The starting design is an 87-residue, three-helix minibinder modelled against a MarR family winged helix-turn-helix transcriptional regulator from Nocardia.

Target sequence: MNETDRRALEIVLLEEEKSTTPGMLAERLGLTSAGVTIMLNRLEKQGYIVRSLHPTDRRRVIVMATEVADHRVRETVVPMIVETYKTLLSWYDSAELETIADFLTRVGELQRAHWQRLRDRAPYSKPEIPKMS

Starting design: DDEDLREEVAEVIRELREEYIELVENGPDEDSILRLNGLIAEAFAAAIRFAVSARRNGEDDSEVIDLIVDFFIYVNLIIFYIIRSSS

Predicted structure:
Amino acid sequence: MNETDRRALEIVLLEEEKSTTPGMLAERLGLTSAGVTIMLNRLEKQGYIVRSLHPTDRRRVIVMATEVADHRVRETVVPMIVETYKTLLSWYDSAELETIADFLTRVGELQRAHWQRLRDRAPYSKPEIPKMS
Amino acid sequence: DDEDLREEVAEVIRELREEYIELVENGPDEDSILRLNGLIAEAFAAAIRFAVSARRNGEDDSEVIDLIVDFFIYVNLIIFYIIRSSS
């Protein structure tokens, strides 16, 4: 399965139920109409997708991923996540992990506050110095 | 409170999904990477807090691992979309 095929399956697996069309895939993947047709034919032959009629507009085709595709996409990611997760937990005690979590929470808060000010057109202010808890 | 902490992870994943939908509907803007970075930090923080509590209580963490896998796939799709949209 090549890189483009993997991205297509990821899009189909994560999109809202029955919303993915060949045109959407072509647009998001930068493929021509002919290119996406070739890709979908290949993925269907491999058992990764099925095509069906749109629930409310039977002139439209939707693309759905099979359970085989779900397993195929996840099989390399899951072991990596589990190994990384377990290894990180083995390097730090609970107090250290709580400090790391607090640091990451504060990073998220500072970044969220920054783009919120831009969206609200607030004047620029110097970043506040975080208090240690 | 492992249920509450599991819900914190799930909430960040829902926010990540909403960010993905926003990107595909309206395209990236100059703050899209900043928002993604913030969500990544929040997701790691929530996952770590759950992991600490689960370790202390001997709880099963398989559902949170599934959420973390979904998180990873969403992040990859968002990055792919932003890069392709910038070409």

Binder helix 2 lies along the target helix that carries Leu97, Ala101, Leu104 and Trp115. Helix 3 covers target Val77, Ile81 and Tyr85 and continues past target Leu14 and Arg7, while helix 1 reaches target Arg28. All structures and outcomes here come from computation, not measurement.

Each trial mutates the working design, the best binder so far. Residues belong to the binder unless marked as the target's.

## Trial 1

Problem: Would Asn37 to Ser and Arg56 to Asp strengthen the binder's grip?

Solution: Yes, predicted binding strengthens, and both enter the working design. On helix 2, Ser37 hydrogen-bonds to target Gln111, which Asn only grazed. Asp56 trades a salt bridge with target Glu98 for a hydrogen bond to target Ser94, and Arg49 takes over the bridge. Short polar side chains may suit both sites, though their effects cannot be separated.

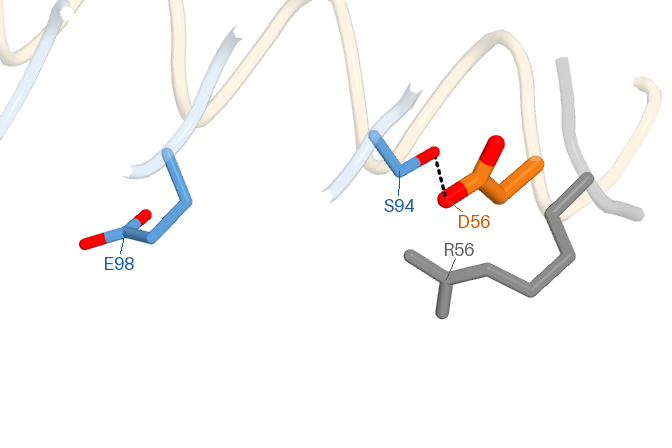
Arg56 to Asp beside target Ser94 and Glu98, with the old side chain gray, the new one orange and target residues blue. Only one of the repeated predictions is pictured each time, with dashes for its possible hydrogen bonds; the text goes by what most predictions agree on, which may be fewer bonds.

## Trial 2

Problem: How does Ala41 to Asn with Phe80 to Glu stack up against the working design?

Solution: Behind it in predicted binding, so neither stays. Asn41 hydrogen-bonds to target Gln111 but gives up alanine's contact with target Val107. Glu80 loses the ring's packing against target Glu3 and Arg7. A polar bond may be poor compensation for lost nonpolar contact.

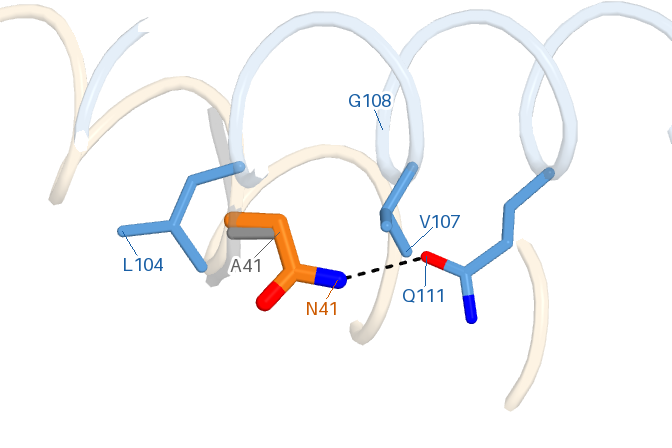
Ala41 to Asn beside target Leu104, Val107 and Gln111.

## Trial 3

Problem: Should Ala41 to Asn, Val52 to Leu and Tyr74 to Gln go into affinity maturation?

Solution: No; they are predicted to undermine binding. Asn41 again exchanges target Val107 for Gln111. Leu52 keeps valine's contacts and adds target Glu98, while Gln74 rests on target Leu14 as tyrosine did. Suspicion falls on the recurring Asn41, an amide in a hydrophobic spot.

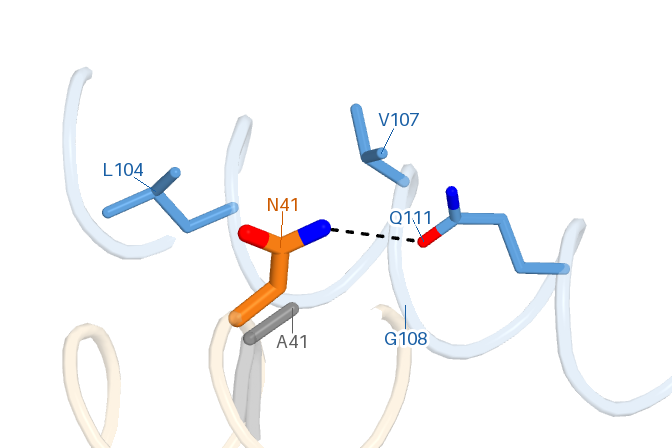
Ala41 to Asn facing target Leu104, Val107, Gly108 and Gln111.

## Trial 4

Problem: Would Tyr20 to Glu, Ile21 to Tyr and Ala45 to Tyr tighten the grip?

Solution: No, predicted binding is far weaker, and all are dropped. The variant cannot be placed reliably, so its contacts are unknown. Previously Tyr20 and Ile21 leaned on target Arg28, and Ala45 nestled among target Ala101, Leu104 and Thr105. A space fitting a methyl group plausibly cannot take a ring.

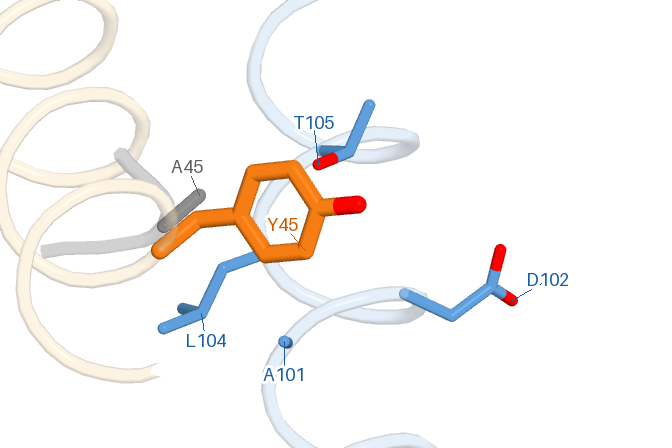
Ala45 to Tyr beside target Ala101, Leu104 and Thr105.

## Trial 5

Problem: How does the variant with Asp31 to Glu, Gly38 to Ala and Phe80 to Asp compare?

Solution: Roughly level in predicted binding, so the working design stands. The longer Glu31 reaches target Trp115, Ala38 keeps the backbone hydrogen bond to target Gln111, and Asp80 only brushes target Arg7. Tyr20 and Ile21 also lose interactions with target Arg28. Either these contacts and the Phe80 ring matter little, or gains offset losses.

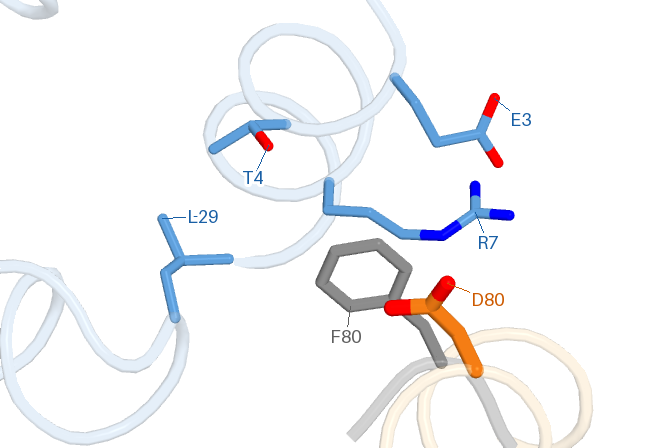
Phe80 to Asp near target Glu3, Arg7 and Leu29.

## Trial 6

Problem: Should Ser37 to Asn, Gly38 to Arg and Arg49 to His be carried forward?

Solution: No; computed binding falls sharply. Asn37 forfeits the hydrogen bond to target Gln111. Arg38 puts bulk against target Gly108 and positive charge near target Arg112. His49 still touches target Ala101 but loses arginine's salt bridge to target Glu98 and hydrogen bond to target Thr105. Any of these helix 2 changes could contribute.

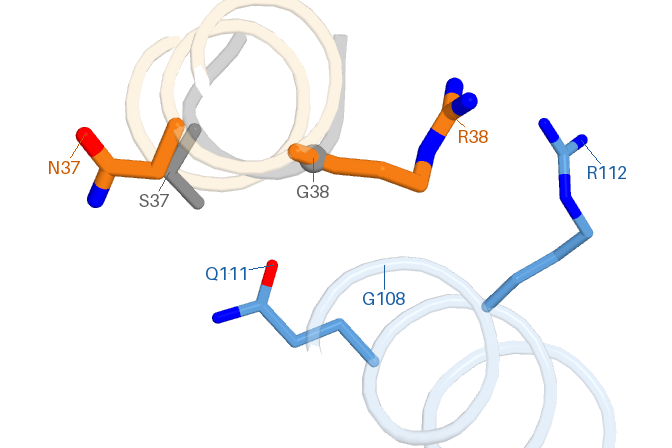
Gly38 to Arg and Ser37 to Asn beside target Gly108, Gln111 and Arg112.

## Trial 7

Problem: Would Gly38 to Gln and Ile48 to Leu give a firmer hold?

Solution: No, the modelled hold weakens, and neither is kept. Gln38 adds packing on target Gly108, Gln111 and Arg112 and hydrogen-bonds to target Trp115. Leu48 shifts from target Leu97 to Ile100. Added contact need not mean better fit: position 38 may be crowded, or isoleucine's branching may suit position 48 better.

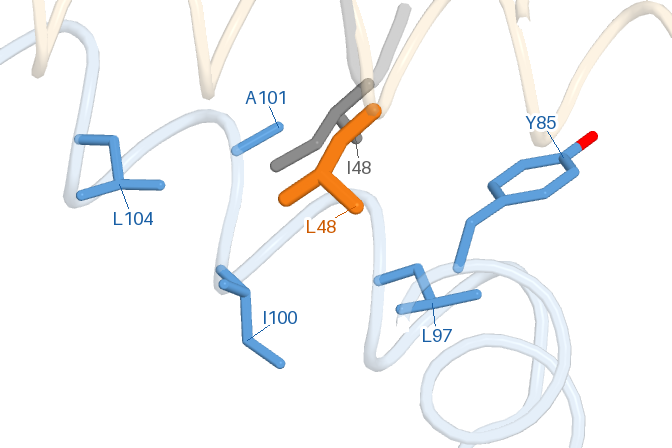
Ile48 to Leu among target Leu97, Ile100 and Ala101.

## Trial 8

Problem: How do Ile21 to Val, Arg35 to Lys and Asp56 to Pro stack up together?

Solution: Behind the working design in predicted binding, so they are discarded. Lys35 settles against target Trp115, which arginine only skimmed, but the shorter Val21 leaves target Arg28. Pro56 loses the hydrogen bond to target Ser94 and, lacking a backbone NH, may also disturb helix 2.

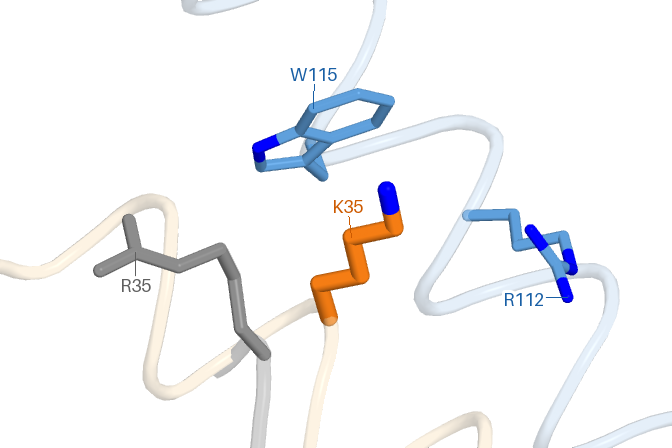
Arg35 to Lys beside target Arg112 and Trp115.

## Trial 9

Problem: Should Arg17 to Gln and Ile73 to Ala join the working design?

Solution: No; they are expected to weaken binding. Neutral Gln17 on helix 1 cannot keep the salt bridge to target Glu15. On helix 3, Ala73 still meets target Leu14 but no longer reaches target Glu10. Lost charge pairing, thinner packing or both could be responsible.

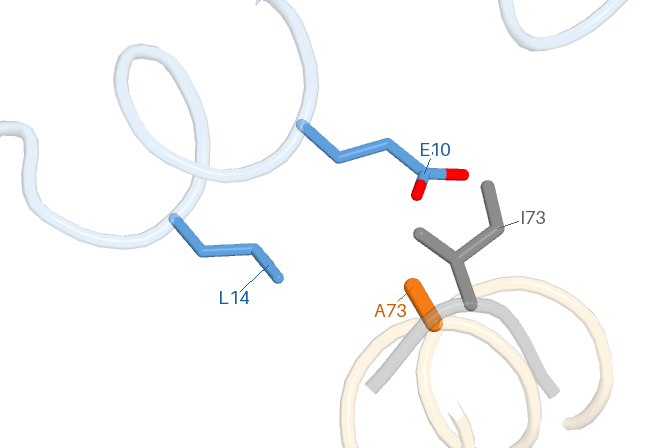
Ile73 to Ala beside target Glu10 and Leu14.

## Trial 10

Problem: Would Arg49 to His, Arg55 to Lys and Asn76 to His strengthen binding?

Solution: No, predicted binding weakens greatly, and none is retained. His49 replaces the salt bridge to target Glu98 with a hydrogen bond and loses target Thr105. Lys55 gives up hydrogen bonds to target Ser94 and the target Leu89 backbone. His76 gains one to target Arg7, apparently too little in return. Arginine's reach and multiple donors probably matter at positions 49 and 55.

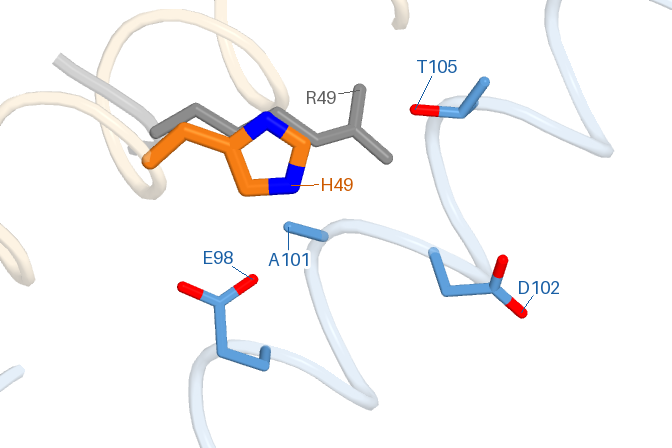
Arg49 to His beside target Glu98, Ala101 and Thr105.

## Trial 11

Problem: Where does a variant with Tyr20 to Phe, Ala51 to Thr and Leu77 to Arg stand?

Solution: Far behind in predicted binding, leaving the working design unchanged. Phe20 loses tyrosine's hold on target Arg28, while Thr51 adds a hydrogen bond to target Tyr85. Arg77 abandons leucine's seat on target Arg7 and Ile11, and the whole binder shifts. A long cation replacing leucine beside a target arginine is a plausible cause.

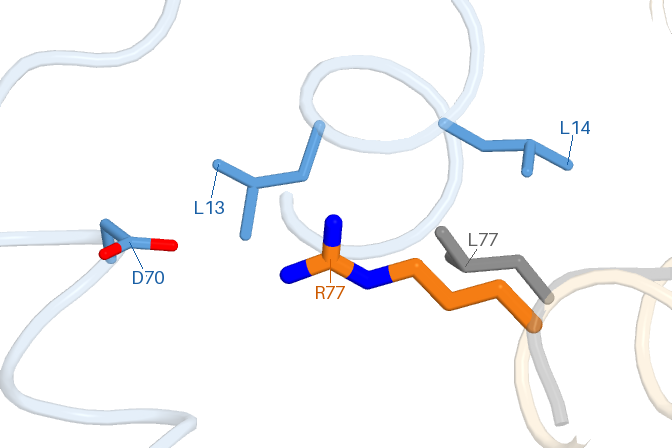
Leu77 to Arg near target Leu13, Leu14 and Asp70, with the old binder laid onto the new pose.

## Trial 12

Problem: Should Ala41 to Asn, Leu77 to Val and Arg84 to Asp go into affinity maturation?

Solution: No; modelled binding suffers. Asn41 once more loses target Val107, and Val77 moves from target Arg7 and Ile11 to target Glu10 and Leu14. Asp84 swaps a hydrogen bond to the target Leu29 backbone for a salt bridge with target Arg7. Asn41 keeps appearing in weaker variants, though never alone.

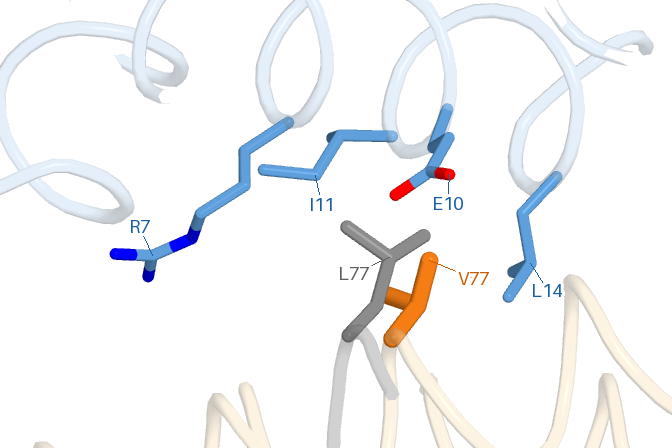
Leu77 to Val among target Arg7, Glu10, Ile11 and Leu14.

## Trial 13

Problem: Would Glu25 to Met, Val64 to His and Phe72 to Ala improve the grip?

Solution: No, the predicted grip loosens, and all are set aside. Met25 removes a negative charge near target Glu27, but His64 largely loses valine's contact with target Tyr85. Ala72 keeps only target Ile81, where the ring also covered target Val77 and Met80. Lost hydrophobic packing along helix 3 likely outweighs any electrostatic relief.

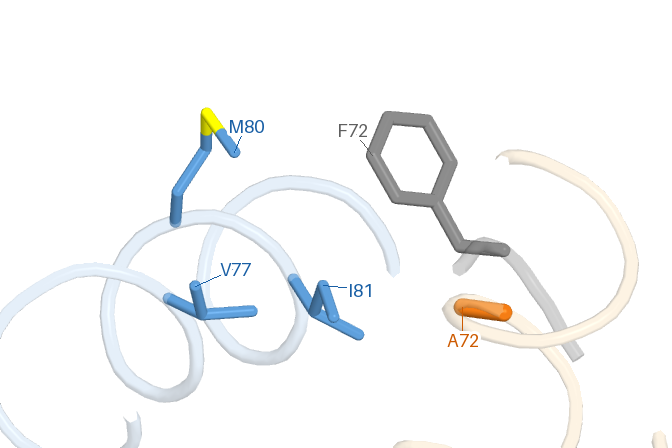
Phe72 to Ala beside target Val77, Met80 and Ile81.

## Trial 14

Problem: How do binder Glu15 to Arg, Ala51 to Asp and Asp56 to Ile fare against the working design?

Solution: They trail it in predicted binding and are dropped. Arg15 brings positive charge near target Arg112, and Ile56 loses the hydrogen bond to target Ser94. Asp51 hydrogen-bonds to target Tyr85 but presses a carboxylate against that ring and target Leu89, where shedding water may be costly.

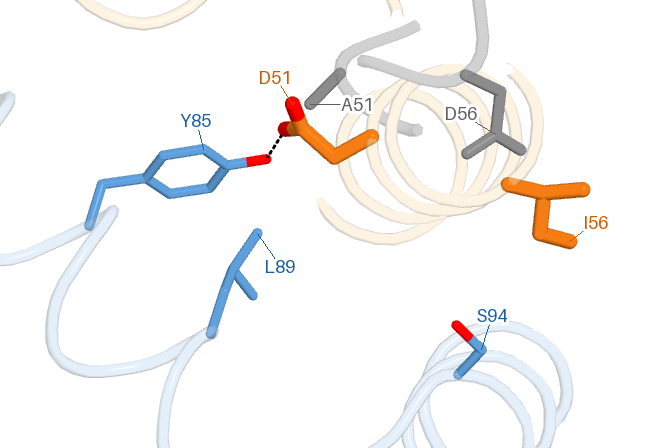
Ala51 to Asp and Asp56 to Ile beside target Tyr85, Leu89 and Ser94.

## Trial 15

Problem: Should Ala45 to Arg and Ile48 to Met be adopted?

Solution: No; predicted binding drops steeply, and no trustworthy bound arrangement emerges. In the working design, Ala45 and Ile48 both sit against target Ala101, in the middle of helix 2's contact face. As in trial 4, a large residue at position 45 may hold the helices apart, although Met48 could share the blame.

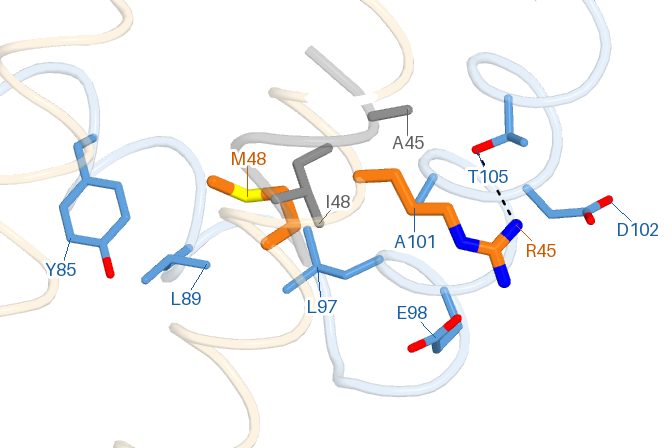
Ala45 to Arg and Ile48 to Met near target Leu97, Ala101 and Thr105.

## Trial 16

Problem: Would binder Glu15 to Phe, Leu39 to Ile and Ala47 to Arg strengthen the hold?

Solution: No, the computed hold is much weaker, so none stays. Phe15 and Ile39 lose only glancing contacts with target Arg112. Arg47, unlike alanine, reaches the target, hydrogen-bonding to its Tyr85 and its Ile81 backbone, while Val64 leaves that tyrosine. Arginine may be intruding on a hydrophobic patch, but the contacts do not explain so large a drop.

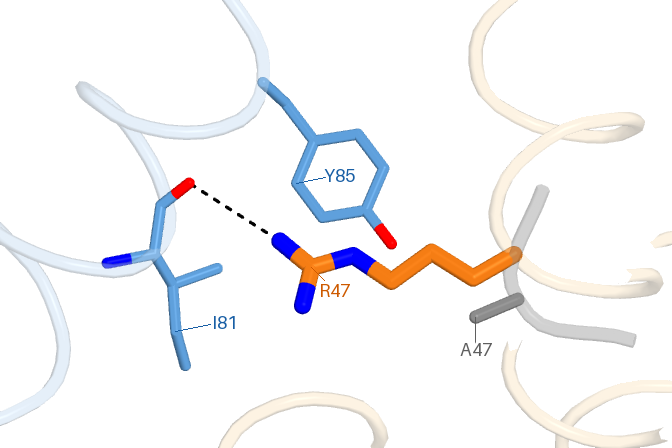
Ala47 to Arg beside target Ile81 and Tyr85.

## Trial 17

Problem: How does the variant with Asp31 to Ala, Leu34 to Ile and Ser53 to Ala stack up?

Solution: Ahead in predicted binding, and it becomes the working design. Ala31 rests on target Leu118, where aspartate had no stable partner, and Glu30 joins it. Ile34 keeps target Trp115 and adds target Gln111 and His114. Broader nonpolar packing at the start of helix 2 may explain the gain. Ala53 makes no lasting target contact but could stabilize the helix.

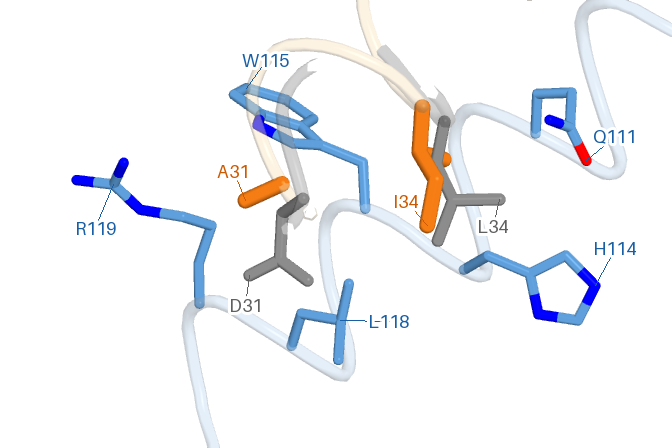
Leu34 to Ile and Asp31 to Ala beside target Gln111, His114, Trp115 and Leu118.

## Trial 18

Problem: Should Tyr20 to Val, Glu42 to Arg and Tyr74 to Gln go forward?

Solution: Yes; they are predicted to boost binding, and all are kept. The contacts do not readily explain why. Val20 mostly withdraws from target Arg28, Arg42 turns a salt bridge with target Arg112 into a meeting of like charges, and Gln74 stays on target Leu14. Adjustments elsewhere may help: Arg17 moves away from target Arg28 and Glu15 to hydrogen-bond with the target Leu14 backbone, and Arg55 gains a bond to the target Tyr92 backbone.

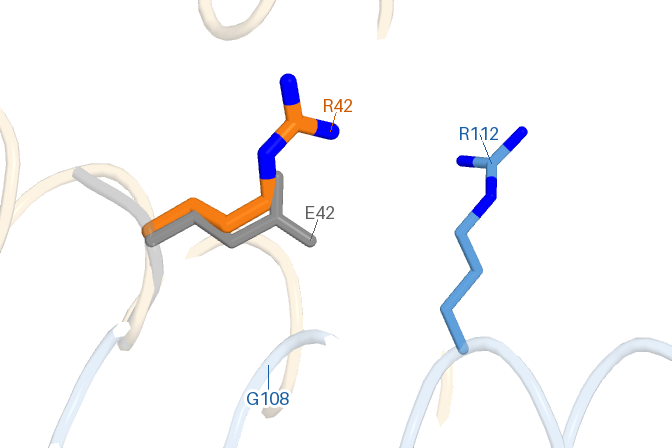
Glu42 to Arg beside target Gly108 and Arg112.

## The resulting design

The best design combines the mutations of trials 1, 17 and 18. It is predicted to bind far better than the start, with a confidently modelled interface.

Final design: DDEDLREEVAEVIRELREEVIELVENGPDEASIIRLSGLIARAFAAAIRFAVAARDNGEDDSEVIDLIVDFFIQVNLIIFYIIRSSS

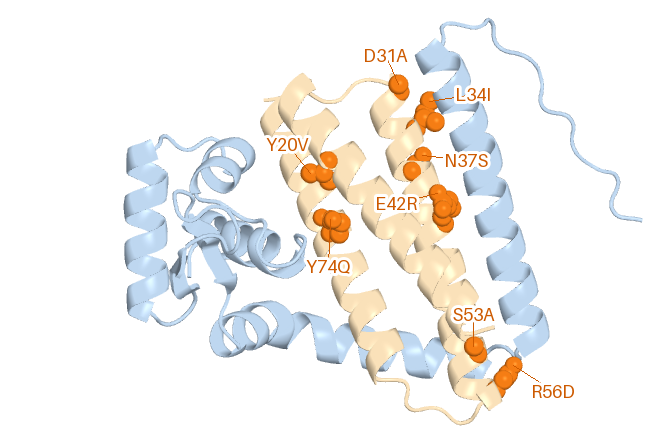
The whole final complex, with the target pale blue, the binder pale orange and side chains that differ from the start as orange spheres.

## What this target wants

Because mutations come in groups, preferences at single positions are inferences. On helix 2, the predictions favor small residues facing the target from its Ala101 to its Gln111: Gly or Ala at 38, and Ala at 41 and 45. They favor nonpolar residues on either side, with Ala31 and Ile34 against target Leu118 and Trp115, and Ile48 against target Leu97. Polar anchoring comes from Arg49 at target Glu98 and Thr105, and from Arg55 and Asp56 around target Ser94.

On helix 3, they favor hydrophobic coverage: Val64 on target Tyr85, Phe72 over target Val77, Met80 and Ile81, and Ile73 and Leu77 near target Leu14 and Ile11. The rings at 20 and 74, and perhaps 80, appear replaceable.

The predictions argue against bulk at 38 or 45, Asn at 41, His at 49, a truncated side chain at 72 or 73, and charges at 47, 51 or 77, where they would meet the target's hydrophobic surface.